# Changing an antibody Fv against a putative quinol monooxygenase

The target is a putative quinol monooxygenase from Actinomycetes, and the sequence used here may be a single domain of it. The site lies mostly toward its C-terminal end, where a helix leads through a glycine-rich loop into a short helical turn, a proline-containing loop and a strand.

Target sequence: MLTAILDLSLRPDDLEASLATLREILVDTRAFPGCAGVEVLVDTTDPTHVVVFERWDSDEADAAYRAWRAGEGASGLGDLLAAPPTLTRFHTVD

Starting antibody Fv: VH: EVKLVESGGDLVKPGGSLKLSCAASGFTFSKFVMSWVRQTPDKRLEWVATIYSRGSSTYYPDSVKGRFTISRDNAKNTLYLQMSSLKSEDTAMYYCARDFDEFRIIFGYWGQGTTVTVSS VL: DIELTQSPSSLTVTAGEKVTMSCKSSQSLLQGNNEDNYLTWYQQKPGQPPKLLIYWASKRKSGVPDRFTGSGSGRDFTLTISSVQAEDLAVYYCQNSGWYTTTFGAGTKLELK

Co-folded model of the target and the binder:
């Protein structure tokens, strides 16, 4: 089980529309083979700071998903962002 | 199949202006980051401009900033490059490129190019 | 600006030989704990536009033969062709793949005897 944490800095204009677009993008993420779940977290002190918490069945499933988004599965998420996102991967131990 | 076709290259004098177009097909144009990349006569590659999928963010190197404007018409599946104050060093083959990675500029697919020559 | 230095500028080899070429970055291209370095390799055959070969330093784009291997991390990167074939005659460019800006190396020209 792999946990991927995607840290986002959203553009401040029309945050509600940006979150709606993010939810639409994540429909395909949740449907992708090996996705075990996705949560979207908004920072309680900064509404432009959003974390996407993803669980993947395997390292291979995560890698396949990233490769798909780099090609045919491109989502347009970059248009919502004020700064480069960061992606950090963890193996679940408990 | 991804297809990118550039047009509008021409011979122009220094100080002149020119607008390039790139017709895109075979993919959902509005979802992809698009770029212009040029190849100078000495075969060096130079990134020229990038526009994000809805046109909200544009990026340029210092060498063209303020002189070139990248734009897109998602309804027409067309990318543009408006060039002004052209210099001899802008002489190059100009390629339209579709991004490969949505968070970093990676030129996954390239057109055949259109030639711009800036000469007195 | 990040500068990329490719070496050698050209090389001539016999078909079937192993080829190694270098791309050195003035700054680290390593991204967090992802193992990915934002270094990209392109192949440009005579009379053709460049074509994406390797992304994130070591990942082959779909359709790229497994004789092409990208390696390295941080500032020092290598493209290796394990057994050069006639169709590999090309110029190879590296690129740092930034969010805001990107630059290319000057290229390494591969010729066959």
């Amino acid at each position: 089980m792999l946990t991927a944490i995607l840290d986002l800095s959203l553009r401040p204009d029309d945050l509600e529309a940006s979150l709606a677009t993010l939810r639409e993008i994540l429909v395909d993420t949740r449907a992708f083979p090996g996705c075990a779940g996705v949560e979207v977290l908004v920072d309680t002190t900064d509404p432009t700071h959003v974390v996407v918490f993803e669980r993947w069945d395997s390292d291979e499933a995560d890698a396949a998903y990233r490769a798909w988004r780099a090609g045919e599965g491109a989502s347009g998420l970059g248009d919502l962002l004020a700064a480069p996102p960061t992606l950090t991967r963890f193996h679940t131990v408990d | 199949e991804v297809k990118l076709v550039e047009s509008g290259g021409d011979l122009v004098k220094p100080g002149g202006s020119l607008k390039l177009s790139c017709a895109a097909s075979g993919f959902t144009f509005s979802k992809f980051v698009m770029s212009w990349v040029r190849q100078t006569p000495d075969k060096r590659l130079e990134w020229v401009a990038t526009i994000y999928s809805r046109g909200s963010s544009t990026y340029y190197p210092d060498s063209v900033k303020g002189r070139f404007t990248i734009s897109r018409d998602n309804a027409k599946n067309t990318l543009y490059l408006q060039m002004s104050s052209l210099k001899s060093e802008d002489t190059a083959m100009y390629y339209c490129a579709r991004d490969f990675d949505e968070f970093r500029i990676i030129f996954g697919y390239w057109g055949q190019g259109t030639t711009v020559t800036v000469s007195s | 600006d990040i500068e990329l230095t490719q070496s050698p500028s050209s090389l001539t080899v016999t078909a079937g030989e192993k080829v190694t070429m270098s791309c050195k970055s003035s700054q680290s291209l390593l991204q967090g704990n992802n193992e990915d370095n934002y270094l990209t390799w392109y192949q440009q055959k005579p009379g053709q536009p460049p074509k994406l070969l390797i992304y994130w330093a070591s990942k082959r784009k779909s359709g790229v033969p497994d004789r092409f291997t990208g390696s390295g991390s941080g500032r020092d990167f290598t493209l290796t062709i394990s057994s050069v074939q006639a169709e590999d005659l090309a110029v190879y460019y590296c690129q740092n793949s930034g969010w805001y800006t990107t630059t290319f190396g000057a290229g390494t020209k591969l010729e066959l005897k």

All structures and outcomes here are computed, and none is measured. Antibody residues carry H: for the heavy chain or L: for the light chain, and target residues have no prefix. Numbering is sequential along each chain and follows no antibody scheme. Each round modifies the best design so far and is compared with it.

## Round 1: H:Phe103Asp

With H:Phe103Asp, predicted binding is much weaker. The original ring, in CDR-H3, rests against Leu77, Leu81 and Pro85, and the variant has no reliable pose. A short, charged side chain probably cannot cover this hydrophobic patch, and burying it would mean stripping away its water. The phenylalanine stays.

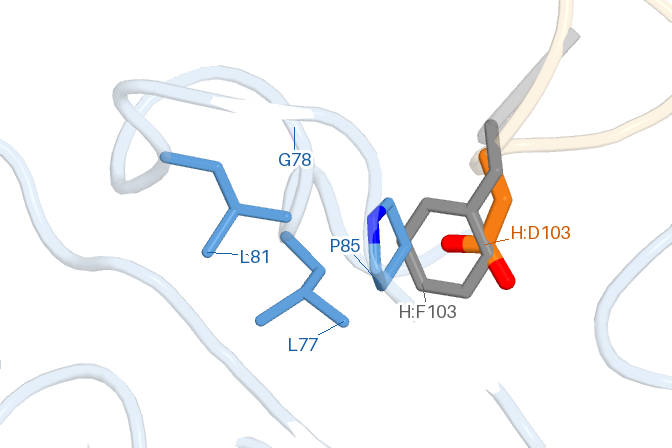
H:Phe103Asp beside Leu77, Gly78, Leu81 and Pro85, with the old side chain gray, the new one orange and target residues blue. Only one of the repeated predictions is pictured each time, with dashes for its possible hydrogen bonds; the text follows the consensus of the predictions, so the two can differ.

## Round 2: H:Phe100Leu

H:Phe100Leu makes predicted binding much weaker. This CDR-H3 phenylalanine lies against Ala70 in the target's helix, and with leucine the antibody cannot be placed with confidence. Both side chains are hydrophobic, so the flat shape of the ring may be what matters. The change is dropped.

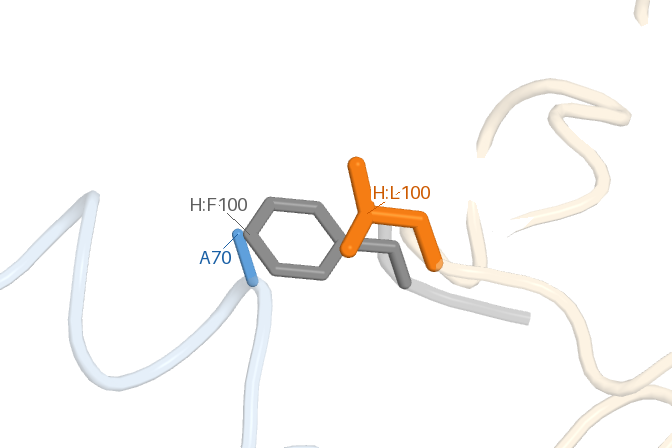
H:Phe100Leu next to Ala70.

## Round 3: H:Phe32Ile + L:Trp99Ile

Predicted binding is much weaker for H:Phe32Ile + L:Trp99Ile. In CDR-H1, H:Phe32 contacts Ala74, while L:Trp99 in CDR-L3 spreads over Gly78, Leu81, Ala83, Pro84 and Pro85. No dependable pose emerges for the pair. Isoleucine may cover these surfaces less well than a ring does, but the loss cannot be assigned to either change. Neither is kept.

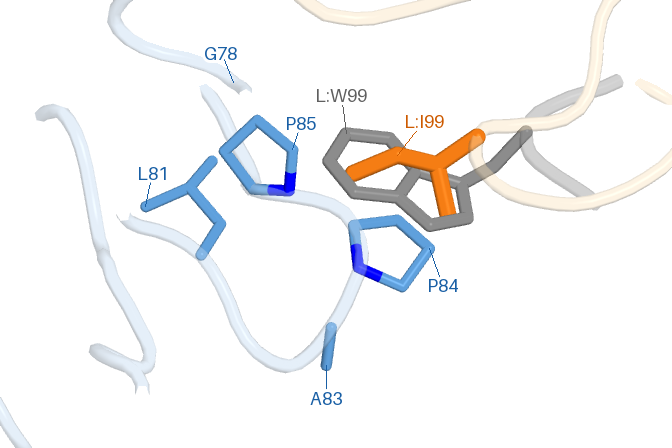
L:Trp99Ile with Gly78, Leu81, Ala83, Pro84 and Pro85.

## Round 4: H:Ser57Thr + H:Asp101Asn

H:Ser57Thr + H:Asp101Asn gives much weaker predicted binding. H:Ser57 in CDR-H2 only grazes Arg11, and H:Asp101 in CDR-H3 only brushes Ala70. The variant's pose is uncertain, and such light contacts do not explain why adding a methyl group and removing a charge should cost so much. Both changes are discarded.

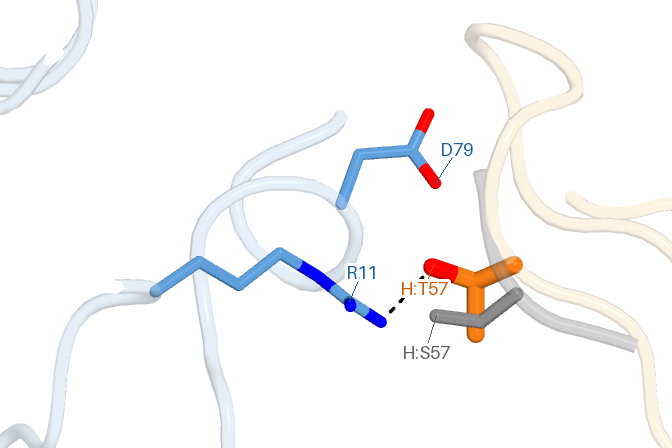
H:Ser57Thr near Arg11 and Asp79.

## Round 5: H:Phe100Val

Predicted binding is weaker with H:Phe100Val. The ring against Ala70 is again removed, and again no trustworthy pose results. Valine is smaller than leucine yet costs less, so lost bulk alone does not account for the two outcomes. Together they suggest a preference for an aromatic ring, and H:Phe100 remains.

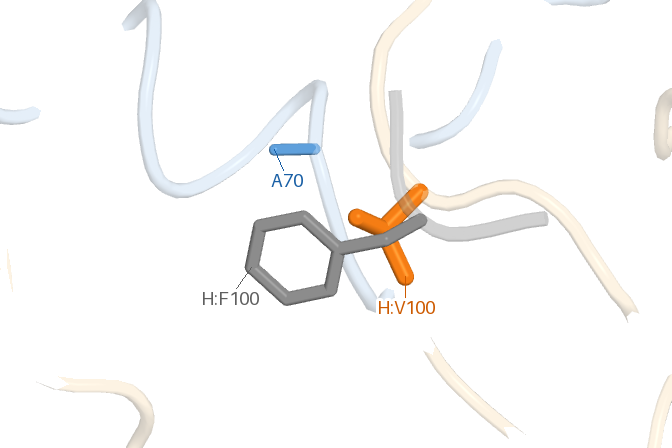
H:Phe100Val beside Ala70.

## Round 6: L:Tyr100Leu

L:Tyr100Leu leaves predicted binding weaker. The CDR-L3 tyrosine sits against Pro84, whereas the leucine variant has no well-defined placement. Aromatic faces often stack favorably on proline rings, an interaction that leucine probably cannot reproduce. The tyrosine is retained.

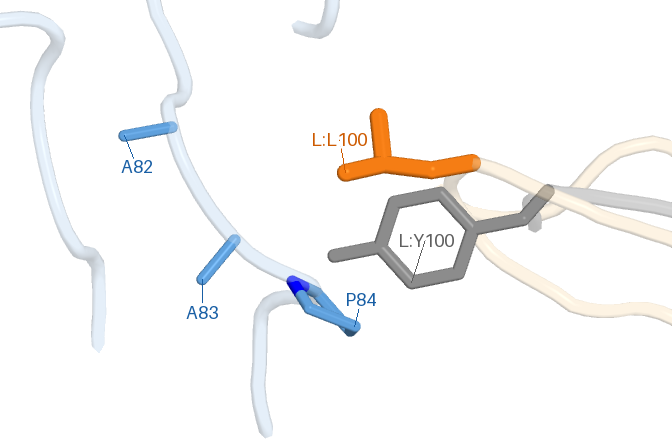
L:Tyr100Leu with Ala82, Ala83 and Pro84.

## Round 7: L:Trp99Gln

For L:Trp99Gln, predicted binding is weaker. The tryptophan covers Gly78 and the nonpolar group of Leu81, Ala83, Pro84 and Pro85, and no reliable pose is found with glutamine. A flexible, polar amide is likely a poor partner for these side chains, which offer it no hydrogen bonds. The change is set aside.

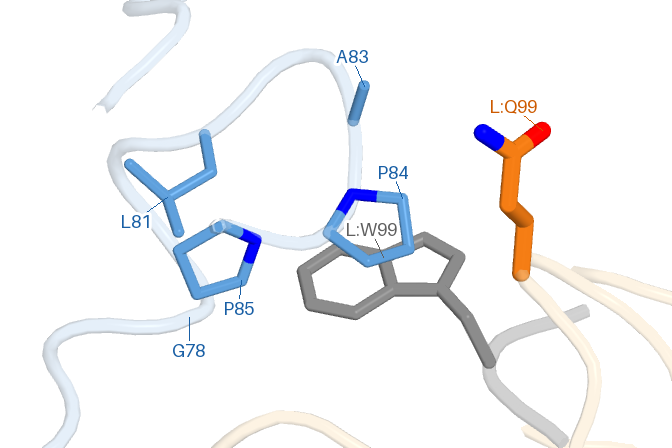
L:Trp99Gln alongside Gly78, Leu81, Ala83, Pro84 and Pro85.

## Round 8: H:Glu102Ser

H:Glu102Ser results in much weaker predicted binding. The CDR-H3 glutamate lies against Ala74 and Ser75, and it hydrogen-bonds to the Ser75 side chain and the backbone of Ser75, Gly76 and Leu77. The serine variant cannot be positioned reliably. A carboxylate suits the exposed backbone amides where a loop enters a helical turn, and serine probably lacks the reach and charge to replace it. The glutamate stays.

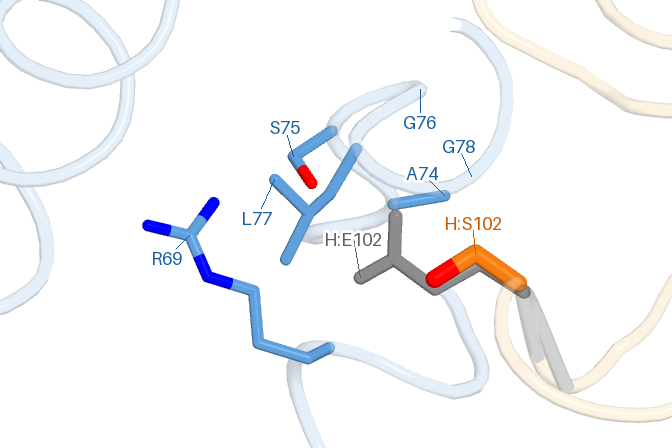
H:Glu102Ser with Arg69 and the stretch from Ala74 to Gly78.

## Round 9: H:Asp101Trp + L:Trp99Arg

With H:Asp101Trp + L:Trp99Arg, predicted binding is much weaker. A bulky ring replaces the aspartate at the edge of Ala70, and a positive charge replaces the ring over Leu81 and the prolines. The resulting pose is unreliable. Crowding in CDR-H3 and a charge on a nonpolar surface are both plausible causes, and this round cannot separate them. Neither change carries forward.

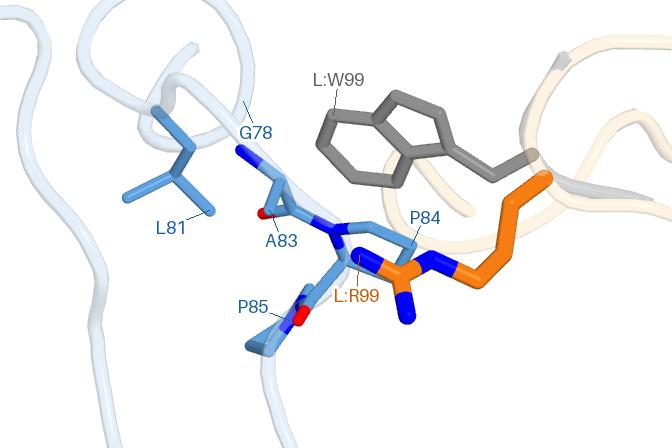
L:Trp99Arg, with the variant laid onto the earlier design's pose, near Gly78, Leu81, Ala83, Pro84 and Pro85.

## Round 10: H:Asp101Val

Predicted binding is much weaker when H:Asp101Val is made alone. The aspartate has only a glancing contact with Ala70, yet valine leaves no convincing pose. The contacts do not explain this, though the aspartate may help shape the loop that presents H:Phe100, H:Glu102 and H:Phe103. It stays in place.

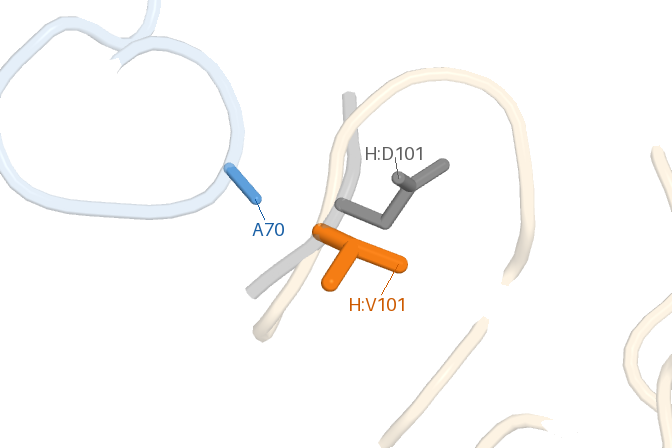
H:Asp101Val near Ala70.

## Round 11: H:Asp101Trp + L:Tyr100Leu

H:Asp101Trp + L:Tyr100Leu yields much weaker predicted binding. The pair removes the aspartate near Ala70 and the ring on Pro84, and its placement is uncertain. L:Tyr100Leu alone costs less in round 6, which suggests that the tryptophan adds a penalty of its own. The starting Fv is still the best design so far.

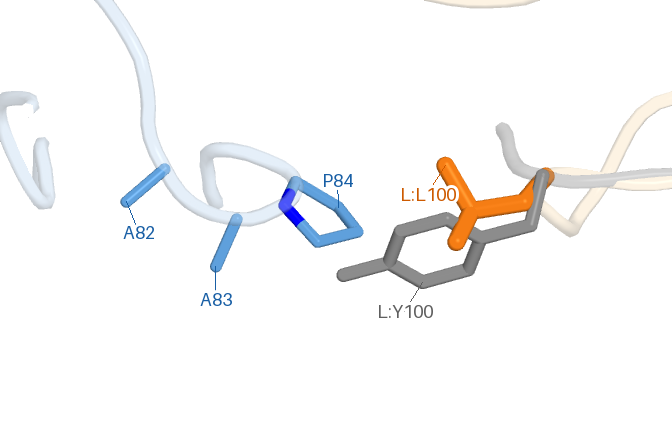
L:Tyr100Leu, with the variant laid onto the earlier design's pose, beside Ala82, Ala83 and Pro84.

## Round 12: H:Tyr52Arg

With H:Tyr52Arg, predicted binding is stronger. In CDR-H2, the arginine lies against Gly78 just as the tyrosine does. Nearby, H:Ser56 gains packing against Asp79, while H:Glu102 loses its hydrogen bond to the Leu77 backbone. A positive charge close to Asp79 may explain the gain, although no steady salt bridge appears at this stage. The variant becomes the best design so far.

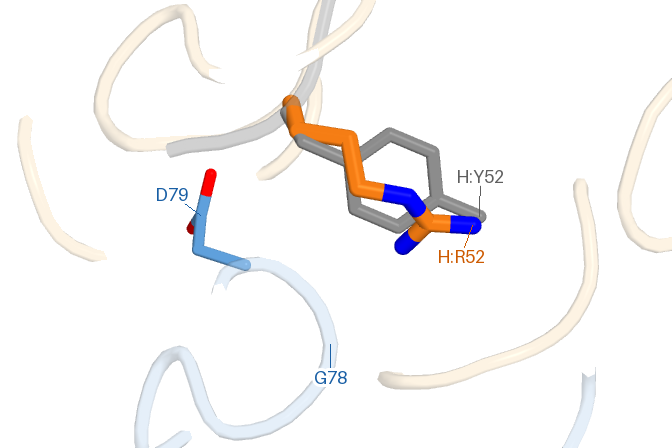
H:Tyr52Arg beside Gly78 and Asp79.

## Round 13: H:Ser56Asp

H:Ser56Asp makes predicted binding much weaker. The serine hydrogen-bonds to Asp79 and rests against it, whereas the aspartate forms a salt bridge with Arg11 in a shifted pose. H:Arg54 loses its backbone hydrogen bond and packing with Asp79, and L:Tyr100 comes off Pro84. Repulsion from Asp79 probably contributes to the shift, and the new salt bridge does not appear to repay what is lost. The serine is kept.

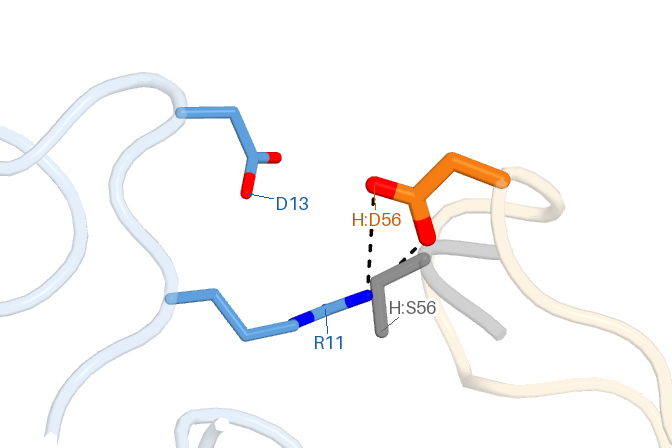
H:Ser56Asp near Arg11 and Asp13, with the old binder laid onto the new pose.

## Round 14: H:Gly55Tyr + H:Asp99Asn

Predicted binding is much stronger with H:Gly55Tyr + H:Asp99Asn. The CDR-H2 glycine scarcely reaches Asp79, but the tyrosine lies against Arg11, Asp79 and Leu80 and makes a backbone hydrogen bond to Asp79. H:99, in CDR-H3, has no lasting target contact as either residue.

H:Arg54 also gains contact with Thr21 and Gly76 and a hydrogen bond to the Ser75 backbone. In exchange, H:Ser53 and H:Ser56 each lose a hydrogen bond to Asp79, and H:Ser56 loses its packing there. The ring may help by covering more surface, and the asparagine may act through loop shape or charge. Neither is tested alone, so the credit belongs to the pair, and both carry forward.

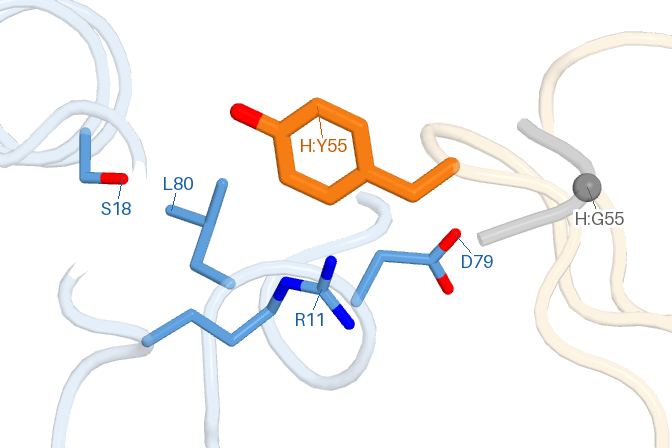
H:Gly55Tyr with Arg11, Ser18, Asp79 and Leu80, the old binder laid onto the new pose.

## Round 15: H:Arg52Tyr + L:Asn34Ser

H:Arg52Tyr + L:Asn34Ser gives much weaker predicted binding. In the best design so far, H:Arg52 contacts Gly78 and Asp79 and now forms a salt bridge with Asp79. Tyrosine keeps the packing but loses the bridge. In CDR-L1, L:Asn34 hydrogen-bonds to the Leu87 backbone, while the shorter serine only skims Leu87 and Arg89.

H:Ser57 gains a hydrogen bond to Asp79 and H:Glu102 gains one to the Gly76 backbone, but H:Ser53 loses its backbone bond to Asp79 and H:Tyr55 leaves Arg11. The result agrees with the preference for arginine in round 12, though the serine may share the blame. Both changes are dropped.

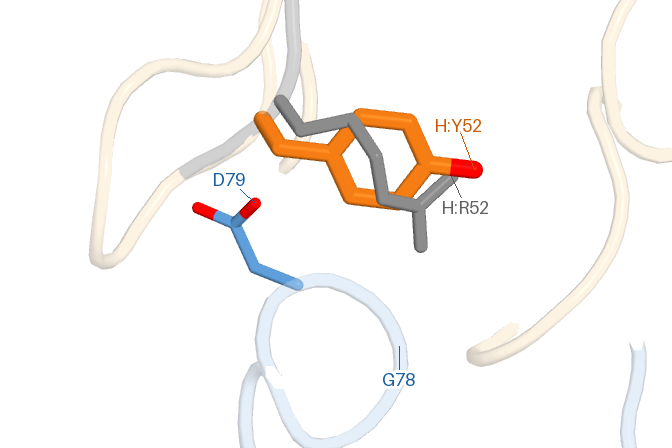
H:Arg52Tyr next to Gly78 and Asp79.

## Round 16: L:Trp99Phe

L:Trp99Phe makes predicted binding stronger. The smaller ring gives up Gly78 but still covers Leu81, Ala83, Pro84 and Pro85. L:Gln31 gains a hydrogen bond to the Pro85 backbone, while H:Glu102 stops packing against Ala74. Unlike isoleucine, glutamine and arginine, phenylalanine preserves an aromatic face, and its compactness may let the light chain settle better. The change is kept.

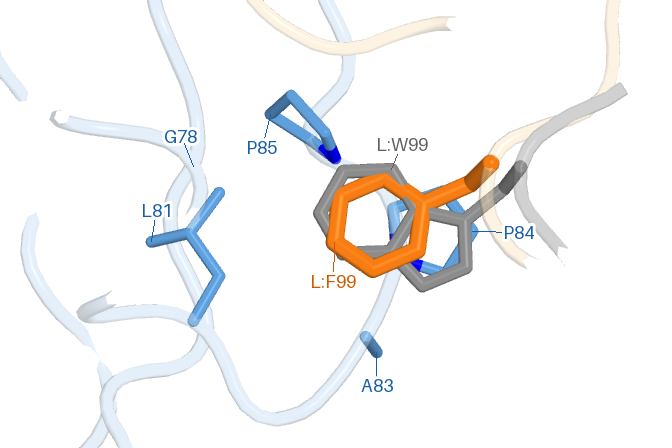
L:Trp99Phe with Gly78, Leu81, Ala83, Pro84 and Pro85.

## The best design overall

The best design carries H:Tyr52Arg + H:Gly55Tyr + H:Asp99Asn + L:Trp99Phe. Its predicted binding is much stronger than that of the starting Fv, and its interface is modelled with confidence.

Final sequence: VH: EVKLVESGGDLVKPGGSLKLSCAASGFTFSKFVMSWVRQTPDKRLEWVATIRSRYSSTYYPDSVKGRFTISRDNAKNTLYLQMSSLKSEDTAMYYCARNFDEFRIIFGYWGQGTTVTVSS VL: DIELTQSPSSLTVTAGEKVTMSCKSSQSLLQGNNEDNYLTWYQQKPGQPPKLLIYWASKRKSGVPDRFTGSGSGRDFTLTISSVQAEDLAVYYCQNSGFYTTTFGAGTKLELK

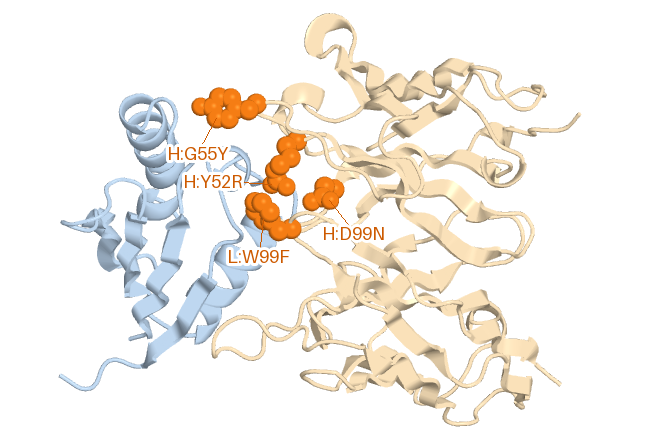
The whole final complex, with the target pale blue, the binder pale orange and the side chains that differ from the start as orange spheres.

## What the predictions favor against this target

The predictions favor aromatic rings on the nonpolar surface running from Leu77 to Pro85. H:Phe103 covers Leu77, Gly78, Leu81 and Pro85 and also reaches Leu6. Phenylalanine does better than tryptophan at L:99, and L:Tyr100 rests on Pro84. On the other side, H:Phe100 lies against Ala70 and Gly71.

Around Asp79, they favor a positive charge at H:52 and backbone hydrogen bonds from H:Ser53, H:Arg54 and H:Tyr55. That tyrosine also covers Leu80, although its benefit is seen only together with H:Asn99. In CDR-H3, H:102 favors a long acidic side chain, which in the final model hydrogen-bonds to Ser75 and forms a salt bridge with Arg69. H:Asp101 is best left alone, and its backbone now bonds to that of Ala70. Salt bridges from H:Arg54 to Glu24, H:Arg98 to Glu72 and L:Asp36 to Arg89 also appear, but no round tests them.

The predictions argue against polar or charged groups on the hydrophobic patch, aliphatic replacements for the rings at H:100 and L:100, a short side chain at H:102, and a negative charge at H:56 beside Asp79.